The target is a UPF0175 family protein, or possibly one domain of it.

Target sequence: METVVSCRLDKQVLEFLEKYSDELHTNRGKLLRELVNEGRKMIAIEMYKHGKASIGKAAAIAGMSLSEMMDLLANFGVKSNLDVEDFRESLMNTDKLID

Starting nanobody, numbered sequentially along the chain: QVQLQESGGGLVQAGGSLTLSCAVSGLTVRVYGTGWFRQAPGKEREFVAAIFWDEGSTYYTDSVKGRFTISRDNAKNTVFLQMNSLKPEDTAVYYCAALAPRSGGSSSVSDLQPYWGQGTQVTVSS

The predicted pose of the binder on its target:
């Protein structure tokens, strides 16, 4: 279900949205949504780096698959935050998945 | 079909060296982590070493630190366990295991599945 959210943007942000929506052959609403989605990826990375999210939670925040999230983190040079004991438990307990 | 195939096992004298290989096939996405485990006769399977998707995070059980090195060759999609200064106590079946997303499944955040190889025998004689 989609809904409407209103916020105040300064003039320079609006000028950016209009200029680059034209350049990228889109409209400012679509561009804004794309920028928000990129921001979700940055939030997911930060939360993962600081141990506030598992890789599964980070993937959900970013709106991407687990494999895409691993690739994103690797491209940013982010180290795995998984404890070796959690890794061992996941392999030895076939009914559990890392979340 | 995801498969793990170990190789490099065999008979070696104490103080010798072996390199184990674990080739991963049938997987089109990044492996979350790969590890080596071993099981001696009459004992439970125990963790030996692991390497994670970030390529820099490696872990070892205390009894092998300084003697064993885990590494990965991404071009060959292969994980190695270099075993030096081998002792009779290292005698075991060595298993490669990996966590990876489910092949052909949804993009669910709970997609990680365990995969195990068949094992390779390492025997260290006195």
């Amino acid at each position: 279900m989609e809904t409407v959210v209103s916020c105040r943007l300064d003039k320079q942000v609006l000028e950016f949205l209009e200029k680059y929506s034209d350049e990228l052959h889109t409209n400012r609403g679509k561009l804004l949504r794309e920028l928000v989605n990129e921001g979700r990826k940055m939030i997911a990375i930060e939360m993962y780096k600081h141990g506030k999210a598992s890789i599964g939670k980070a993937a959900a925040i970013a709106g991407m698959s687990l494999s895409e999230m691993m690739d994103l983190l690797a491209n940013f040079g982010v180290k795995s935050n998984l404890d070796v004991e959690d890794f061992r438990e996941s392999l030895m307990n076939t009914d559990k998945l890392i979340d | 079909q995801v498969q793990l195939q170990e190789s490099g096992g065999g008979l070696v004298q104490a103080g010798g060296s072996l390199t184990l290989s674990c080739a991963v096939s049938g997987l089109t996405v990044r492996v979350y982590g790969t590890g080596w485990f071993r099981q001696a006769p009459g004992k439970e399977r125990e963790f030996v070493a692991a390497i994670f998707w970030d390529e820099g995070s490696t872990y070892y059980t205390d009894s092998v630190k300084g003697r064993f090195t885990i590494s990965r060759d991404n071009a060959k999609n292969t994980v190695f366990l270099q075993m030096n200064s081998l002792k009779p106590e290292d005698t075991a079946v060595y298993y490669c295991a990996a966590l990876a997303p489910r092949s052909g499944g949804s993009s669910s955040v709970s997609d990680l599945q365990p995969y195990w190889g068949q094992g390779t025998q390492v025997t260290v004689s006195s």

All structures and effects described here were computed, and none has been confirmed by experiment.

F52→H + L99→G gave a predicted loss against the starting design. The binder's F52 (CDR2) had rested on target L82 and F87, and its L99 (CDR3) on target F87, S90 and L91. The mutant had no reliable pose, but both edits remove hydrophobic surface from around F87, a plausible cost.

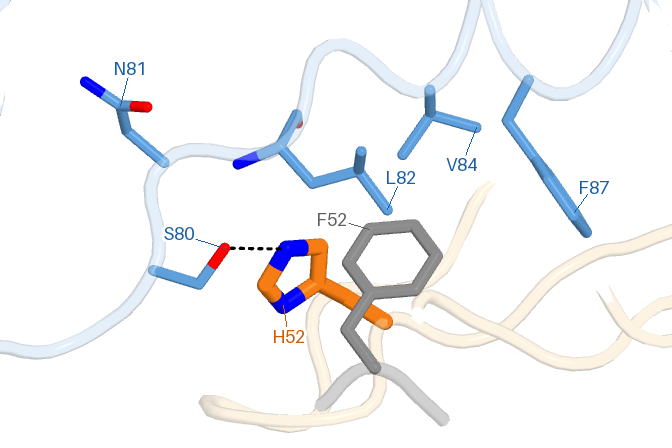
F52→H near target L82, V84 and F87, with the old side chain gray, the new one orange and target residues blue. Each close-up shows one of several predicted models, with close polar atoms joined by dashes; some don't hold up in repeat predictions, and the text doesn't count them.

Y32→R + S110→R was also predicted to bind worse. Y32 in CDR1 had packed against target M70 and L82, while S110 in CDR3 only grazed target L97. A charge may sit poorly among those nonpolar side chains, though the mutant could not be placed with confidence.

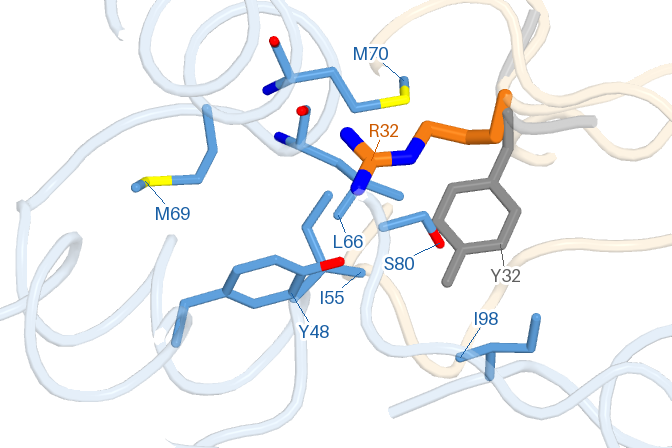
Y32→R, overlaid on the earlier pose, with target Y48, I55 and M70.

For D54→R + S110→A, the predicted effect was negative. D54 in CDR2 had lain against a target loop at K79 and S80, hydrogen bonding to the S80 backbone. Arginine could forfeit that bond and repel the lysine, but the mutant's pose was too uncertain to tell.

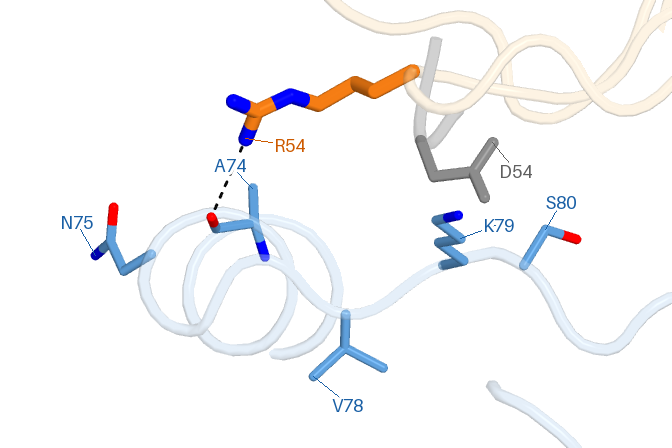
D54→R beside target V78, K79 and S80.

The calculation disfavored F52→E + W53→L. The CDR2 tryptophan had covered target Y48, I55, M70, L73, A74, K79 and S80. No dependable pose emerged; losing neighboring aromatic rings and putting a charge by target L82 and F87 could both have contributed.

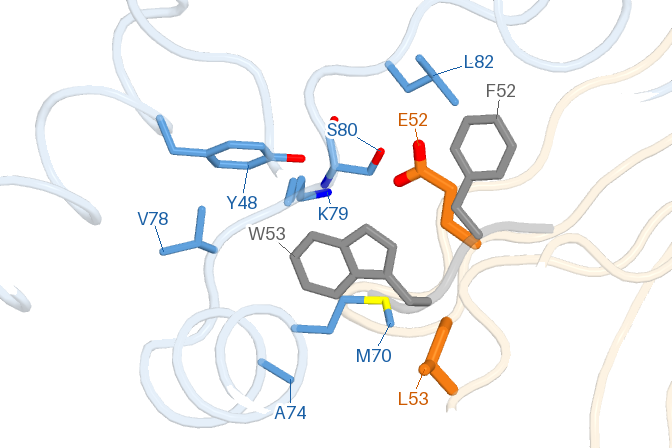
F52→E and W53→L, overlaid on the earlier pose, with target Y48, M70 and L82.

F52→Y + Y59→S brought a predicted gain and became the working design. In CDR2, Y52 kept the contacts with target L82 and F87, and the smaller S59 still reached target V84. Binder framework residue F47 picked up target F87, while binder P114 left target T94. The rings around F87 may have settled better, though neither edit can be credited alone.

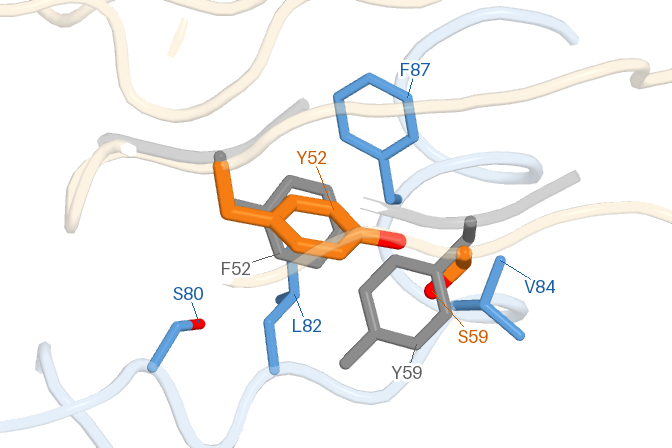
F52→Y and Y59→S with target L82, V84 and F87.

Predicted binding was weaker with R30→L. This CDR1 arginine had packed on target M70 and formed a salt bridge with target D71. Leucine cannot pair with the aspartate, which is the likely explanation, although the mutant lacked a trustworthy pose.

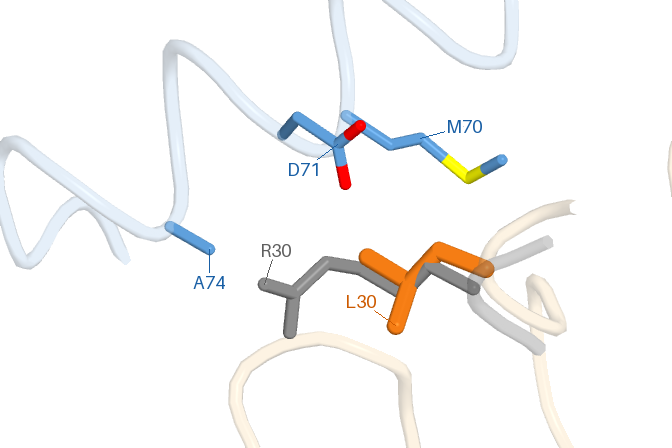
R30→L next to target M70 and D71.

R30→Y + S106→A produced a large predicted loss. Tyrosine also lacks the charge for the salt bridge to target D71. S106 in CDR3 had made a backbone-to-backbone hydrogen bond with target L66, which alanine could in principle retain. That casts suspicion on position 30, but the binding mode was unresolved.

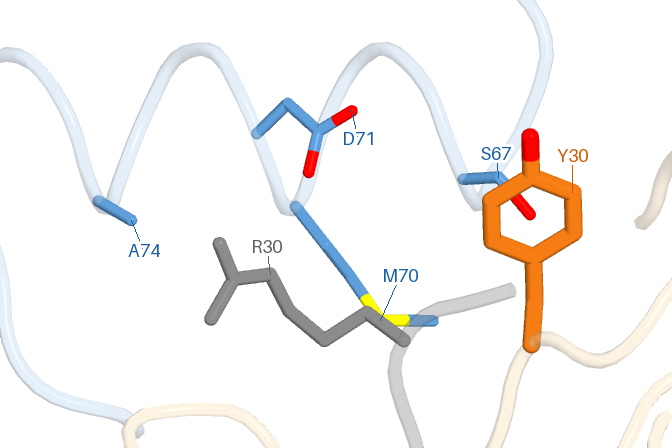
R30→Y near target S67, M70 and D71.

V31→A + W53→F was predicted to bind far better and was carried forward. Position 31 in CDR1 only brushed target M70, before and after. F53 kept target Y48, M70, L73, A74 and S80 while giving up I55 and K79. Nearby, binder Y32 gained a hydrogen bond to target Y48 and contact with target I98. The smaller ring may have let the loops seat better, although the alanine's share is unknown.

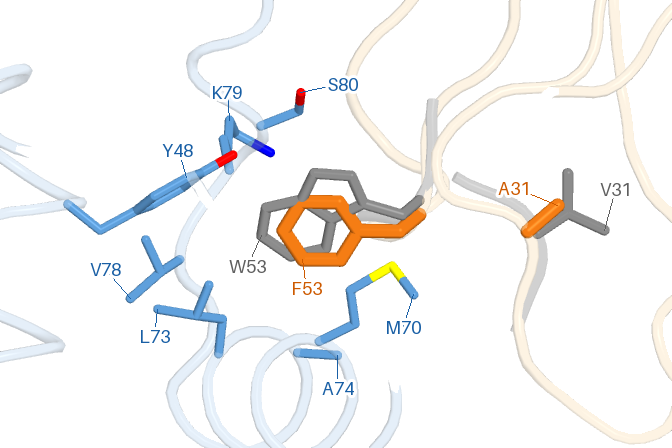
V31→A and W53→F with target Y48, M70 and L73.

With S107→H + L112→F, both in CDR3, the predicted effect was negative. S107 had scarcely met target S65, whereas H107 packed on target M64 and hydrogen bonded to its backbone. F112 kept target L66 and traded I98 for I55. Binder Y32 gained a hydrogen bond to target S80, but binder Y52 lost target L82. The added bulk may have disturbed existing packing.

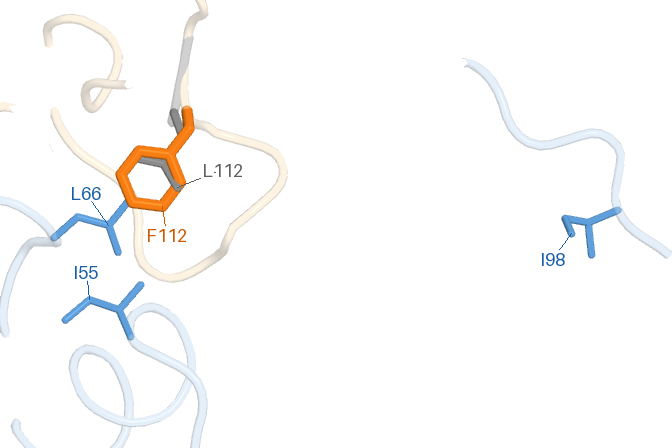
L112→F among target I55, L66 and I98.

Y32→M was favored by the calculation and joined the working design. Methionine kept the packing on target I55, M70 and L82, without the tyrosine's hydrogen bond to Y48 or its contact with I98. Binder P101 also gained contact with target S67. A flexible, nonpolar side chain probably fits this hydrophobic spot well enough to outweigh the lost bond.

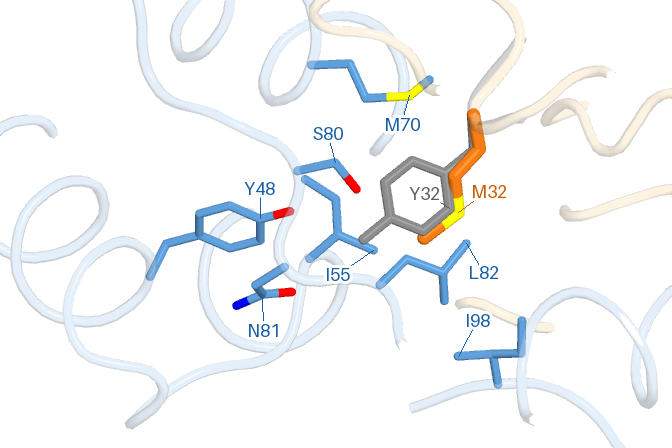
Y32→M with target Y48, I55, M70 and L82.

D54→N led to a predicted loss. Asparagine stayed against target K79 and added V78, but its hydrogen bond went to the V78 backbone instead of S80. Binder S57 took over at S80, and binder S59 lost target V84. This rearrangement, or the missing negative charge near the lysine, may account for the result.

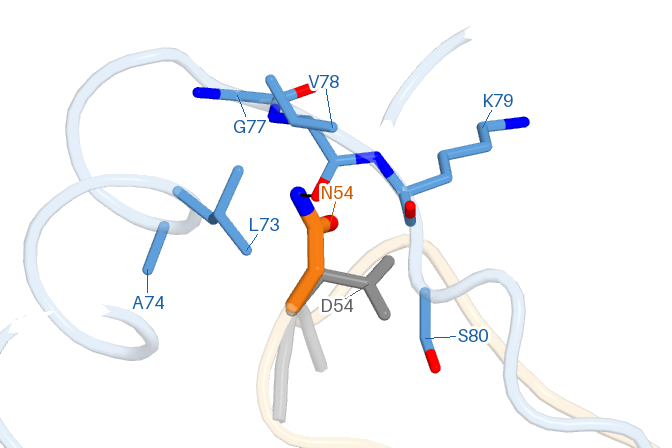
D54→N along target V78, K79 and S80.

Predicted binding was weaker for M32→Y + S107→D. Tyrosine restored the hydrogen bond to target Y48, and D107 exchanged packing on target A59 and A60 for a hydrogen bond to target S65. However, binder S59, P101 and S106 lost their respective contacts with target V84, S67 and L66. The new polar contacts apparently did not compensate, consistent with the earlier preference for methionine.

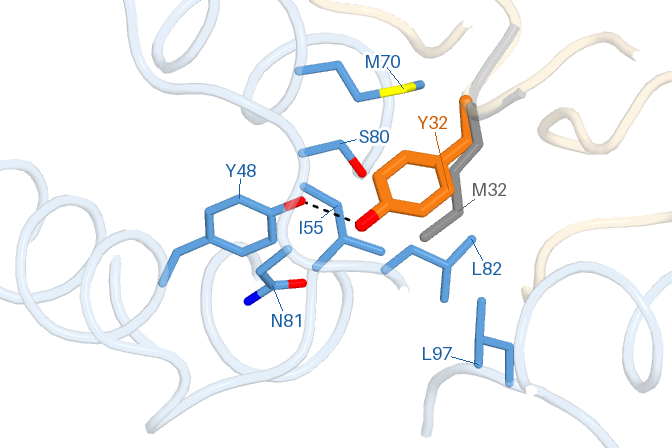
M32→Y with target Y48, I55, M70 and L82.

S59→E + S106→A was predicted to bind worse. E59 still touched target V84, and A106 kept the backbone bond to target L66. Elsewhere in CDR3, P101 lost target L66 and S67, and S107 lost target A59. The loop may have shifted, or glutamate may be a poor neighbor for valine; the pair does not separate these possibilities.

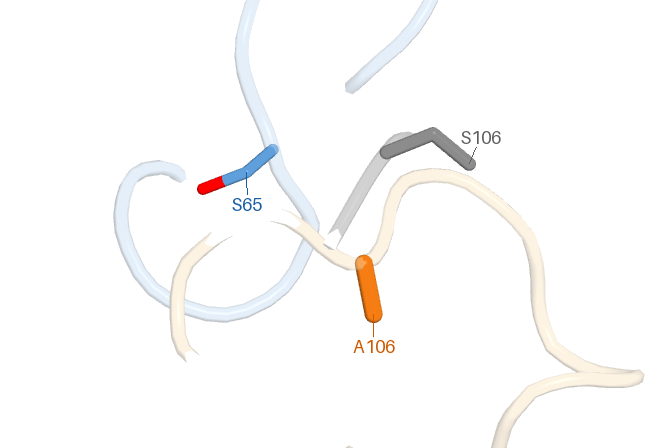
S106→A near target S65.

S107→P + S110→P was disfavored by the calculation. P107 made no consistent contact where serine had met target A59 and A60. P110 reached target L66, whereas S110 had only skimmed L97. Binder S106 lost its backbone bond to target L66, and binder P101 lost target S67. Proline restricts the backbone, so the pair probably reshaped CDR3.

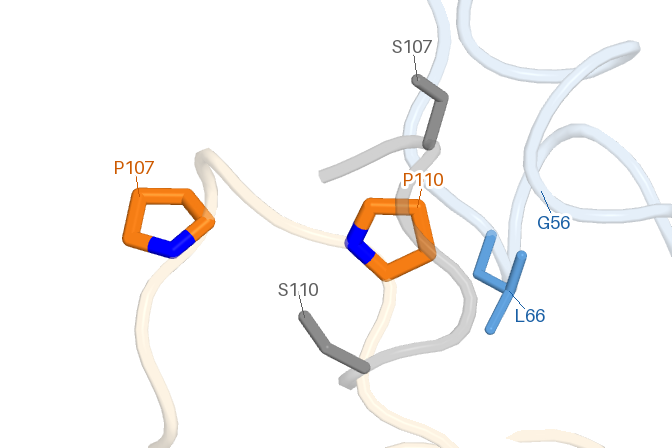
S107→P and S110→P near target G56 and L66, with the old binder overlaid on the new pose.

F53→T caused a large predicted loss. Phenylalanine had lain against target Y48, M70, L73 and S80. The mutant yielded no credible pose, but a short, polar threonine presumably cannot cover that largely hydrophobic surface.

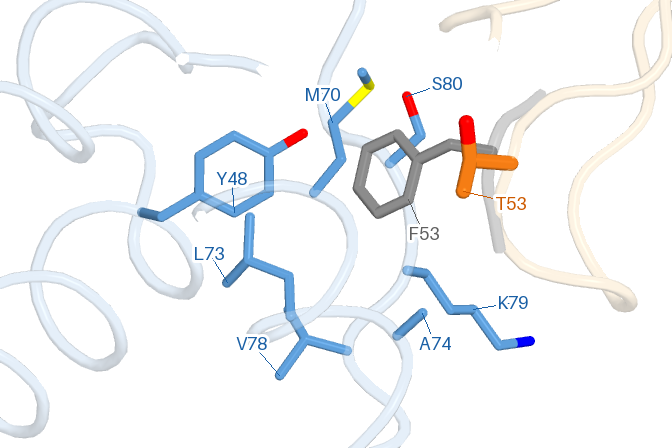
F53→T, overlaid on the earlier pose, with target Y48, M70 and L73.

Y52→L was predicted to bind far worse. Leucine retained target S80, L82 and F87 and even added V84, so the contacts do not explain the drop. A flat six-membered ring may be needed beside F87, which would also fit the histidine and glutamate mutants.

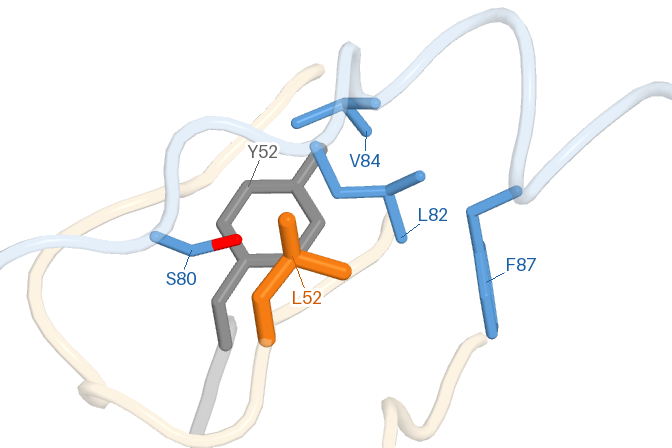
Y52→L with target S80, L82, V84 and F87.

The best design overall carried V31→A + Y32→M + F52→Y + W53→F + Y59→S. It was predicted to bind far better than the start, with moderate confidence in its modelled interface.

Final sequence: QVQLQESGGGLVQAGGSLTLSCAVSGLTVRAMGTGWFRQAPGKEREFVAAIYFDEGSTSYTDSVKGRFTISRDNAKNTVFLQMNSLKPEDTAVYYCAALAPRSGGSSSVSDLQPYWGQGTQVTVSS

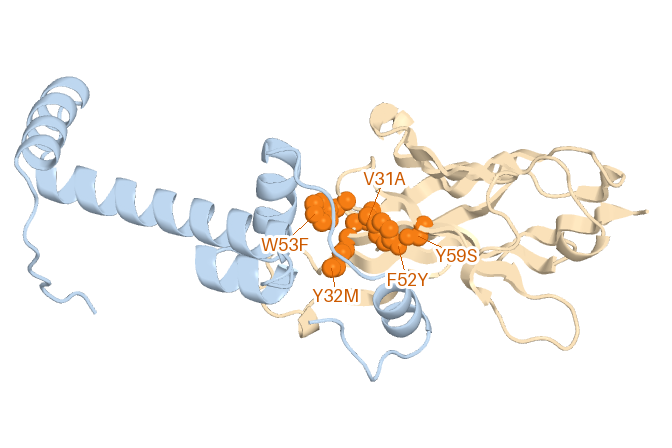
The final complex, with the target pale blue, the binder pale orange and side chains that differ from the start as orange spheres.

Against this target, the predictions favor well-fitted hydrophobic packing supported by specific polar contacts. They call for aromatic rings at binder 52, against target L82 and F87, and at 53, against target Y48, M70 and L73. Tyrosine and phenylalanine, respectively, did best, though each arrived with a second edit. At 32, flexible methionine is preferred against target I55, M70 and L82. R30 is worth keeping for target D71, and D54 for the target's K79–S80 loop.

Binder F37, F47, L99 and W116 cover the target's helical stretch from V84 to M92, although none was tested alone. In CDR3, the predictions favor retaining the serines at 106, 107 and 110 and leucine at 112, with the caveat that these were only changed in pairs. They argue against nonaromatic residues at 52 or 53, removing the charge at 30 or 54, and accepting a new hydrogen bond at the expense of established packing.